A tryptophan on one of the target's helices marks this site, beside a run of greasy side chains, a few arginines and an acidic loop. The target is a Streptomyces protein containing a bacterial transcriptional activator domain, and the binder is a nanobody.

Target: MRGRPFSGADLTWAAARIQEMLVRITDVAHTLATWHRTAPRPDLTAARRVVTRGLDIDDSAEILYQDWMLIENQAGNRAGVSAAYETLRTVNQRLEIGMEGETEKVFDTIMSRTAS

Starting nanobody: QVQLAETGGGLVQPGGARTLSCAASESNVILLLMGWYRQAPGKPRELVAEIALDGETNYGDSLKGRFTISRDNAANTVNLQMNNLAPEDTALYYCNAYRVSWGTVRQYWGQGTQVTVSS

Modelled complex:
């Protein structure tokens, strides 16, 4: 639900500031989750927590769903991989957009590896 | 839904000070931007101040540094300290906030709290 109209300058600043924050938050979450997952002693619980926090802020951040799938795959949780993929599919359907090609590659690579 | 509740309005003498406060109904949601707007009779609604999750602020030009915004992220509250109030500050003050829900930026408004500056 949008509020009452304002001057275009005020709305433009808020939108730009929000977009900047979302990009930065997503980048930090992705970077940190990758560090936790790929460390010499991986901490998948921490990686999952970081992704969850990022998705609590922006539940459409597709790269964080890719991270989620990779985390669940490394944990041996095939149901978790499918849940992450389907959650993103639901979000993208509500937004009337398609899945990114990289997301499909990640999913297919994971499911192909375990299927063979 | 996020509901915003303003407090702190009322009658104040010229030169006086007042703190407005606004709290979100749920403390576990993340509000990317919180702020205050005001609307005086016969005038368009205007930005007073806003503050981002990381503490960055933006103030309306007409305020000239007399107002200070702050927020408590854990409590999802935002405060507006107003100093050296003048009759032109008389207005209905609205709290607002922005959140992402299902990929869409959503904006929420409070009911407004009246500040009246008169002798």

All structures and outcomes here are computed, and none has been tested by experiment. Numbering runs sequentially along each chain, not by an antibody scheme. Substitutions are always in the binder, and the residues they contact are the target's. Each design is made from and compared with the working design, the best so far.

## Design 1

Problem: Binder Tyr98 in CDR3 rests on target Ile18, while Leu53 in CDR2 grazes Met21 and Ser101 grazes Asp59. Do L53M, Y98I and S101G reduce binding?

Solution: Yes, predicted binding falls sharply. No reliable pose emerges, so contacts cannot identify the cause. The starting nanobody remains the working design.

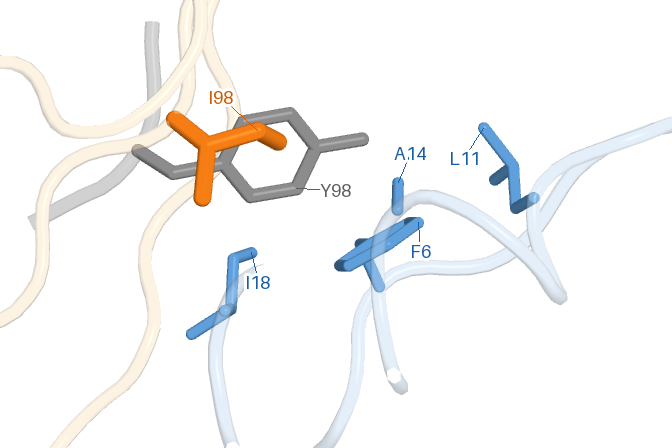
Y98I near target Phe6, Leu11, Ala14 and Ile18, with the old side chain gray, the new one orange and target residues blue. Dashes in these pictures mark polar contacts in a single prediction; a bond that most other predictions lack is treated as absent in the text.

## Design 2

Problem: Binder Gly103 hydrogen-bonds through the backbone to target Asp59; Arg106 has no regular partner. What do G103L and R106F do to the interaction?

Solution: They are predicted to loosen it greatly, leaving the placement uncertain. Glycine allows tight backbone turns, which leucine may obstruct.

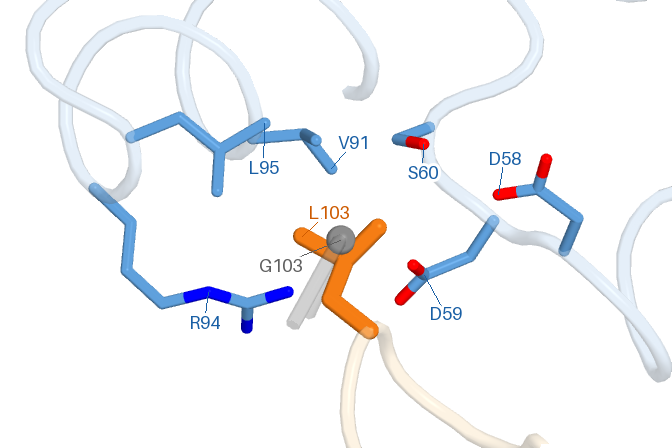
G103L near target Asp59, Ser60 and Leu95.

## Design 3

Problem: Binder Glu56 in CDR2 forms a salt bridge with target Arg17, Tyr98 meets Ile18, and Ser101 brushes Asp59. With E56K, Y98R and S101R, is the complex more or less stable?

Solution: Much less stable in the prediction, with no dependable pose. Lysine could repel Arg17, and a charge at 98 probably suits greasy Ile18 poorly.

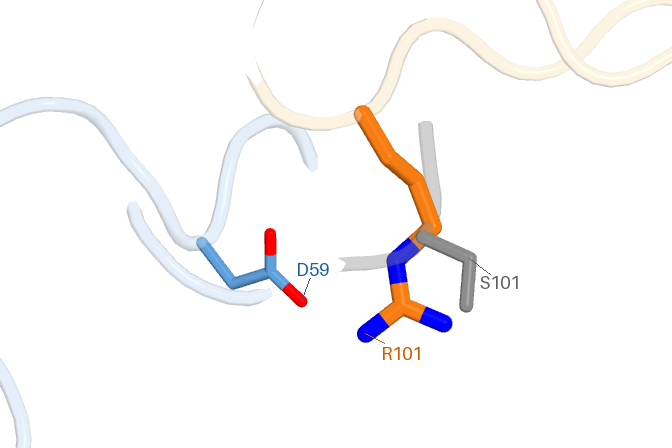
S101R beside target Asp59, with the variant laid onto the earlier pose.

## Design 4

Problem: Binder Asp54 pairs with target Arg17, Ser101 skims Asp59, and Gly103 bonds to Asp59. Should we keep or toss D54E, S101T and G103A?

Solution: Toss them; predicted binding is far worse. The nanobody docks differently. Thr101 hydrogen-bonds to target Gln19 and Ser60, and Ala103 to Ser60, while Glu54 has no lasting partner. The new bonds apparently cannot replace the old arrangement.

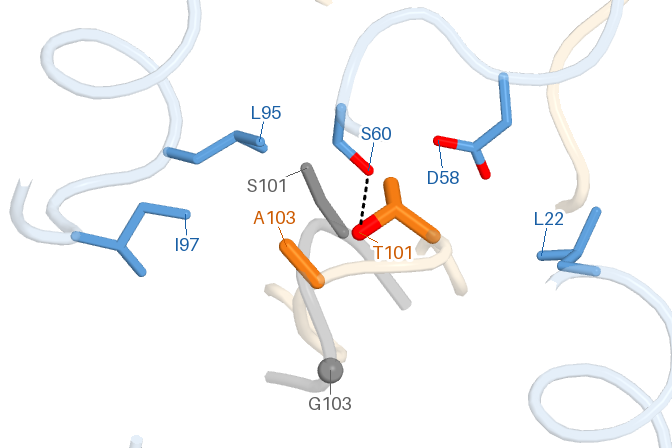
G103A and S101T near target Asp58, Ser60 and Leu95, with the old binder laid onto the new pose.

## Design 5

Problem: Binder Leu32 in CDR1 lies against target Leu22, Asn58 against Trp13, and Thr104 just reaches Leu95. Do L32F, N58P and T104V give the target a stronger partner?

Solution: No, a far weaker one is predicted, and its position is unresolved. Phenylalanine may crowd the helix, or proline may distort the binder's backbone.

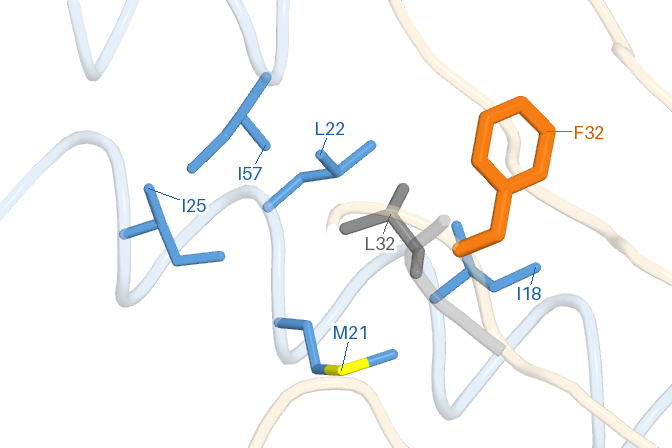
L32F near target Ile18, Met21 and Leu22, with the variant laid onto the earlier pose.

## Design 6

Problem: Binder Ala52 sits against target Met21, which Leu53 only brushes. Does the A52V, L53P variant outperform the working design?

Solution: No, it is predicted to underperform. Both new residues meet Met21, Val52 reaches Arg17, and binder Val105 gains contacts near the target's N-terminus. However, Asp54 loses its salt bridge to Arg17 and Glu56 its packing there, which may outweigh the gains.

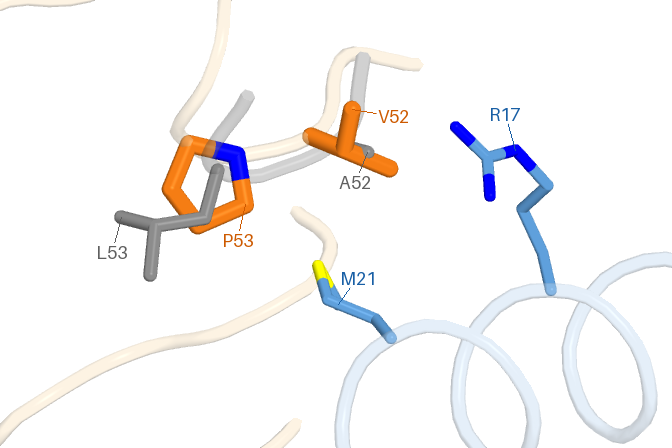
A52V and L53P beside target Arg17 and Met21.

## Design 7

Problem: Binder Ile30 in CDR1 contacts target Asp56 and Ile57, and Ser101 grazes Asp59. Do I30T and S101K reduce binding?

Solution: No, predicted binding increases, and this becomes the working design. Thr30 retains only Ile57, and Lys101 still just grazes Asp59. The contacts do not explain the gain, though less grease and more positive charge might suit the acidic loop.

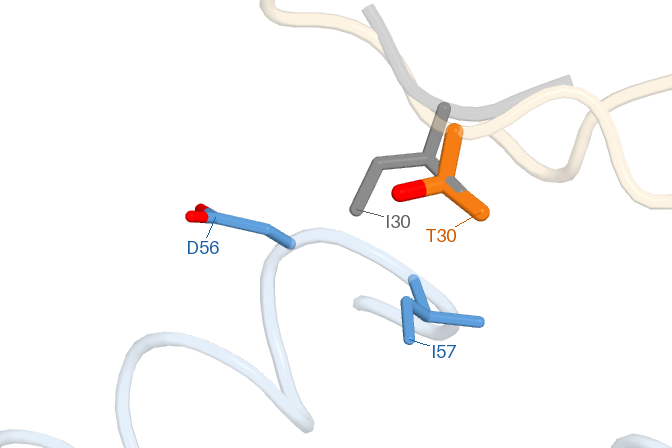
I30T beside target Asp56 and Ile57.

## Design 8

Problem: Binder Leu32 now spans target Ile18, Met21 and Leu22. Ala52 meets Met21, and Leu53 skims Met21 and Ile25. What do L32A, A52L and L53Y do to the interaction?

Solution: They loosen it greatly in the prediction, and the pose shifts. Leu52 reaches Ile18 and Met21, while Tyr53 meets Met21 and Ile57 and hydrogen-bonds to target Arg53. Ala32 keeps only Ile18, and the binder loses its Leu33 contact with Trp13 and its Asp54 bridge to Arg17. Redistributing bulk seems to unseat it.

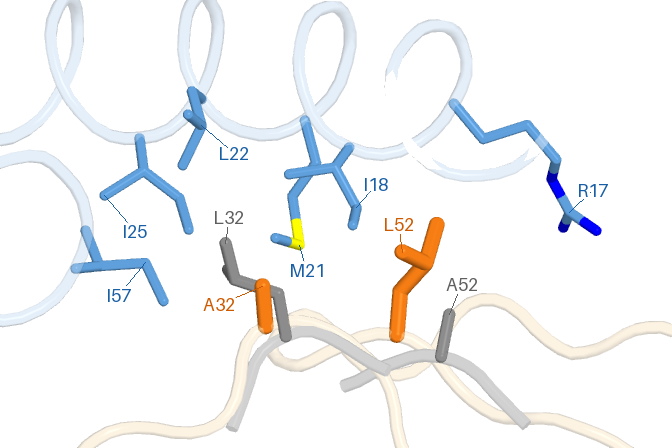
L32A and A52L near target Ile18, Met21 and Leu22.

## Design 9

Problem: Binder Glu50 lies on target Trp13, Glu56 pairs with Arg17, and Lys101 brushes Asp59. Do E50Y, E56F and K101N make the complex more or less stable?

Solution: Far less stable, as modelled. Tyr50 still meets Trp13, but Phe56 and Asn101 only skim their partners. The pose moves and Leu32 leaves Ile18. Losing the salt bridge plausibly contributes.

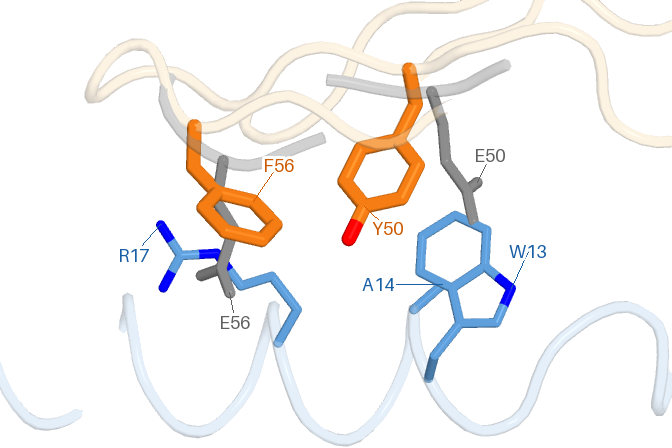
E50Y and E56F near target Trp13, Ala14 and Arg17.

## Design 10

Problem: Binder Glu56 bridges to target Arg17, and Val100 contacts Leu22 and Asp58. Trp102 covers Thr90, Val91 and Arg94, with a backbone hydrogen bond to Asp59. Should we keep or toss E56G, V100M and W102R?

Solution: Toss them; predicted binding worsens. Gly56 loses the bridge, and Met100 trades Leu22 for Ile57. Arg102 keeps the backbone bond but packs only against Arg94, probably a poor substitute for a broad ring.

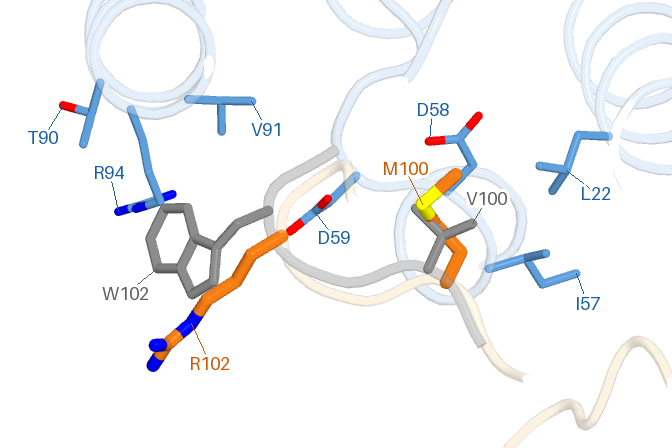
W102R and V100M near target Leu22, Ile57, Val91 and Arg94.

## Design 11

Problem: Binder Asp54 pairs with target Arg17, and Arg99 grazes target Asp56. Do D54W and R99G make a stronger partner?

Solution: No, a much weaker one is predicted. Trp54 finds Met21 and Ile25, and Gly99 makes no lasting contact. Binder Glu50 now pairs with Arg17, but the shifted pose pulls Leu33 off Trp13 and Ala14, and Ala52 off Met21. The new packing seems to cost central contacts.

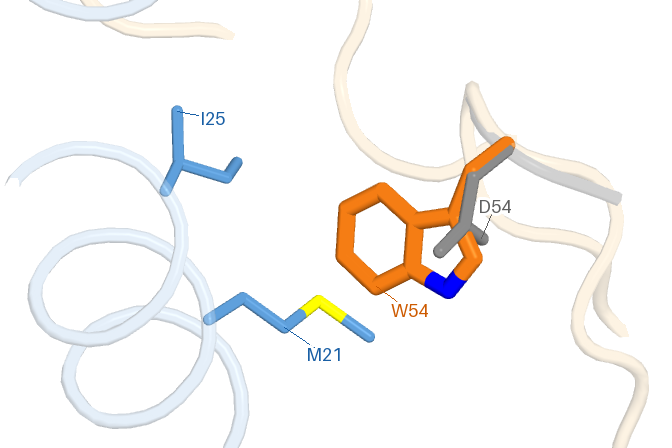
D54W beside target Met21 and Ile25, with the old binder laid onto the new pose.

## Design 12

Problem: Binder Leu32 nestles against target Ile18, Met21 and Leu22, while Leu53 skims Met21 and Ile25. Does the L32F, L53F variant outperform the working design?

Solution: No, it falls far behind in predicted binding, without a trustworthy pose. Both changes preserve hydrophobicity, so size or shape is the likelier trouble.

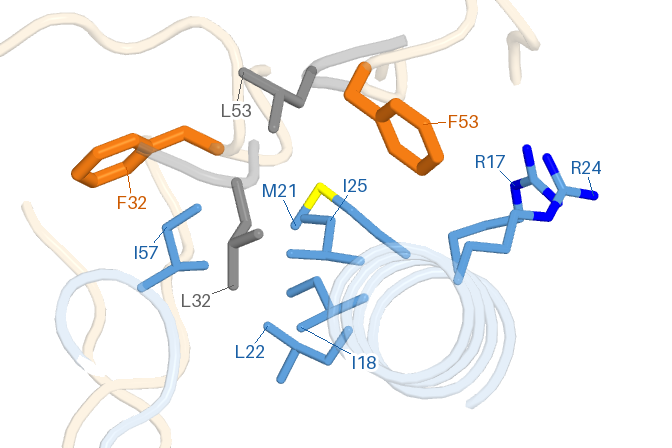
L32F and L53F near target Ile18, Met21, Leu22 and Ile25.

## Design 13

Problem: Binder Trp102 covers target Thr90, Val91 and Arg94, both it and Gly103 bond to Asp59, and Arg106 lacks a partner. Do W102A, G103S and R106E reduce binding?

Solution: Yes, predicted binding drops steeply. Ala102 only grazes Asp59 and Arg94, Ser103 rests on Leu95, and both backbone bonds vanish. A new salt bridge from Glu106 to target Arg2 apparently cannot compensate.

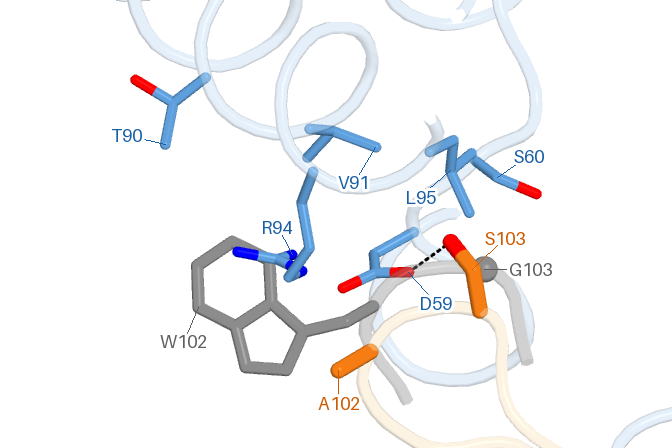
W102A and G103S near target Asp59, Val91, Arg94 and Leu95.

## Design 14

Problem: Binder Leu32 and Leu33 together cover target Trp13, Ala14, Ile18, Met21 and Leu22, and Glu56 pairs with Arg17. What do L32N, L33F and E56V do to the interaction?

Solution: They are predicted to weaken it severely, and no clear pose forms. Polar asparagine against grease, a bulky ring and a missing acid could each contribute.

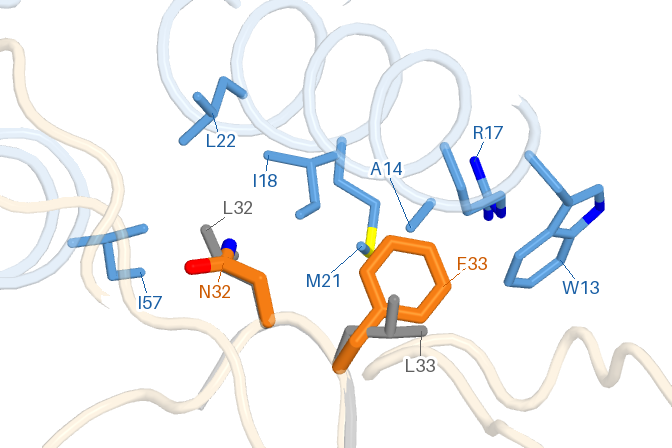
L33F and L32N near target Trp13, Ile18 and Leu22, with the variant laid onto the earlier pose.

## Design 15

Problem: Binder Leu53 brushes target Met21 and Ile25, Glu56 bridges to Arg17, and Val105 meets Ile18. With L53P, E56D and V105L, is the complex more or less stable?

Solution: Much less stable, by prediction. Pro53 contacts Met21 and Leu105 adds Ala15, but in the shifted pose Leu32 leaves Ile18 and Ala52 leaves Met21. Binder Asp56 lies on Trp13, perhaps too short to reach Arg17.

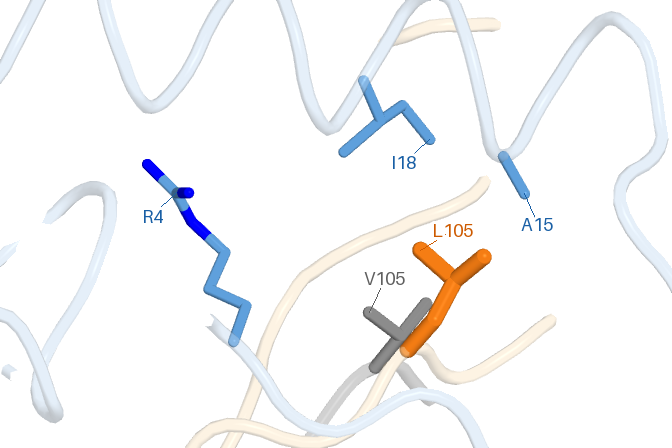
V105L near target Arg4, Ala15 and Ile18.

## Design 16

Problem: Binder Asn28 has no regular partner, Lys101 grazes target Asp59, and Gly103 bonds to it. Should we keep or toss N28D, K101R and G103S?

Solution: Toss them; predicted binding is far poorer. Asp28 skims target Asp56, Arg101 forms a salt bridge with Asp59, and Ser103 contacts Ser60 and Leu95. Yet position 103 loses its bond to Asp59, Val100 leaves Asp58, and Trp102 leaves Thr90. A side chain at 103 may displace the loop.

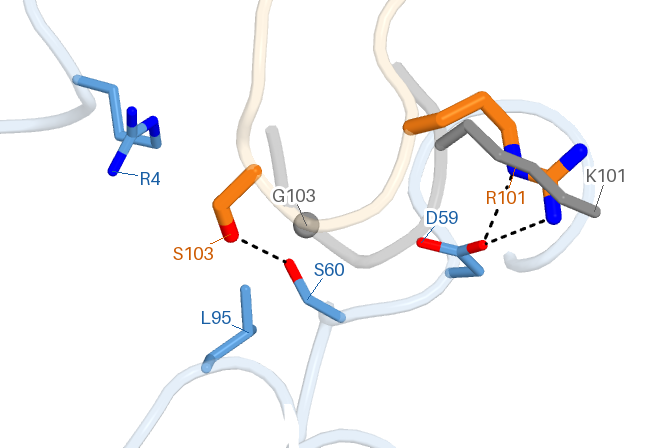
G103S and K101R near target Asp59, Ser60 and Leu95.

## Design 17

Problem: Binder Leu32 and Ala52 share target Met21, while Trp102 covers Thr90, Val91 and Arg94. Do L32Y, A52M and W102E give the target a stronger partner?

Solution: No, a far weaker one is expected, with no settled pose. Larger residues may crowd Met21, while glutamate gives up the ring and brings negative charge near Asp59.

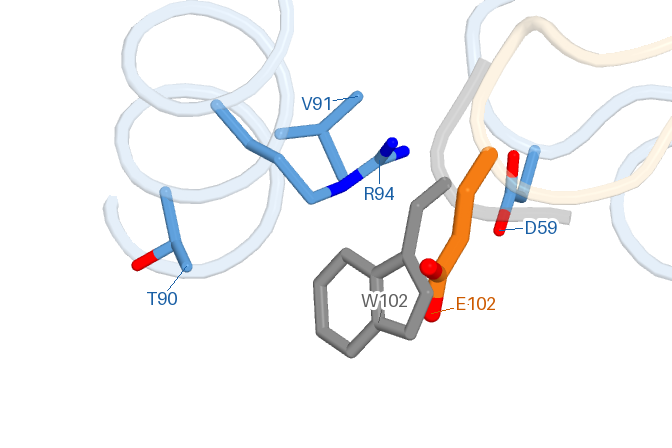
W102E near target Asp59, Thr90, Val91 and Arg94.

## Design 18

Problem: Binder Leu33 contacts target Trp13, Ala14 and Ile18, Tyr98 meets Ile18, and Val100 meets Leu22 and Asp58. Does the L33I, Y98L, V100I variant outperform the working design?

Solution: Yes, predicted binding improves, and all three are carried forward. Each keeps its partners, while binder Leu53 and Asp54 settle onto Met21. These aliphatic side chains may fit the helix more closely, though none can be credited alone.

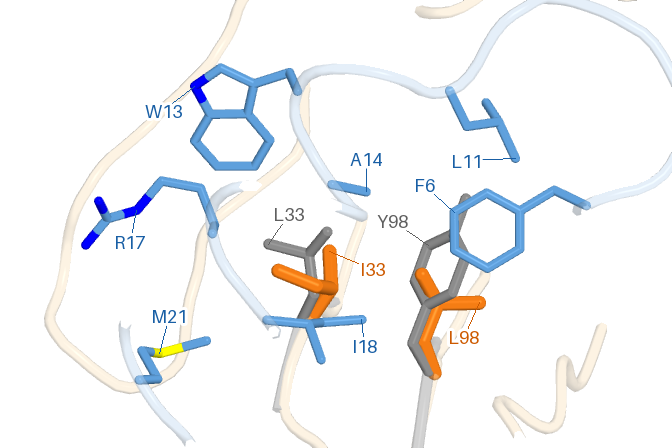
L33I and Y98L near target Trp13, Ala14 and Ile18.

## What the target wants

Design 18 is the best overall, carrying I30T, L33I, Y98L, V100I and S101K. Its modelled interface is confident, and its predicted binding is far better than the start's.

Final nanobody: QVQLAETGGGLVQPGGARTLSCAASESNVTLLIMGWYRQAPGKPRELVAEIALDGETNYGDSLKGRFTISRDNAANTVNLQMNNLAPEDTALYYCNALRIKWGTVRQYWGQGTQVTVSS

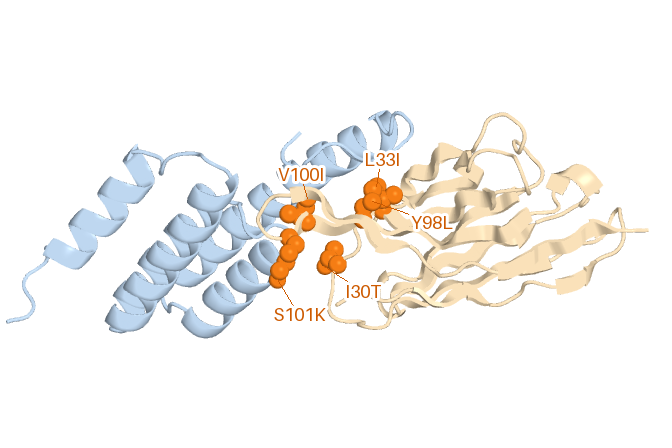
The final complex, with the target pale blue, the binder pale orange and the changed side chains as orange spheres.

The predictions favor medium aliphatic side chains along the target helix from Trp13 to Leu22: binder Leu32, Ile33, Leu98 and Ile100, with small Ala52 and Leu53 against Met21. They also favor acids beside the helix's arginines. In the final model, binder Asp54 bridges to target Arg17 and Arg24, and Glu56 packs against Arg17.

At the acidic loop, the favored binder has Thr30 on target Ile57 and Lys101 near Asp59. Its Trp102 covers Thr90, Val91 and Arg94, and both Trp102 and Gly103 make backbone hydrogen bonds to Asp59.

The predictions discourage replacing binder Leu32, Trp102 or Gly103, enlarging Ala52, or altering Asp54 and Glu56, and new contacts tend not to pay when they shift the pose. Because substitutions always come in groups, these preferences for individual positions remain inferences.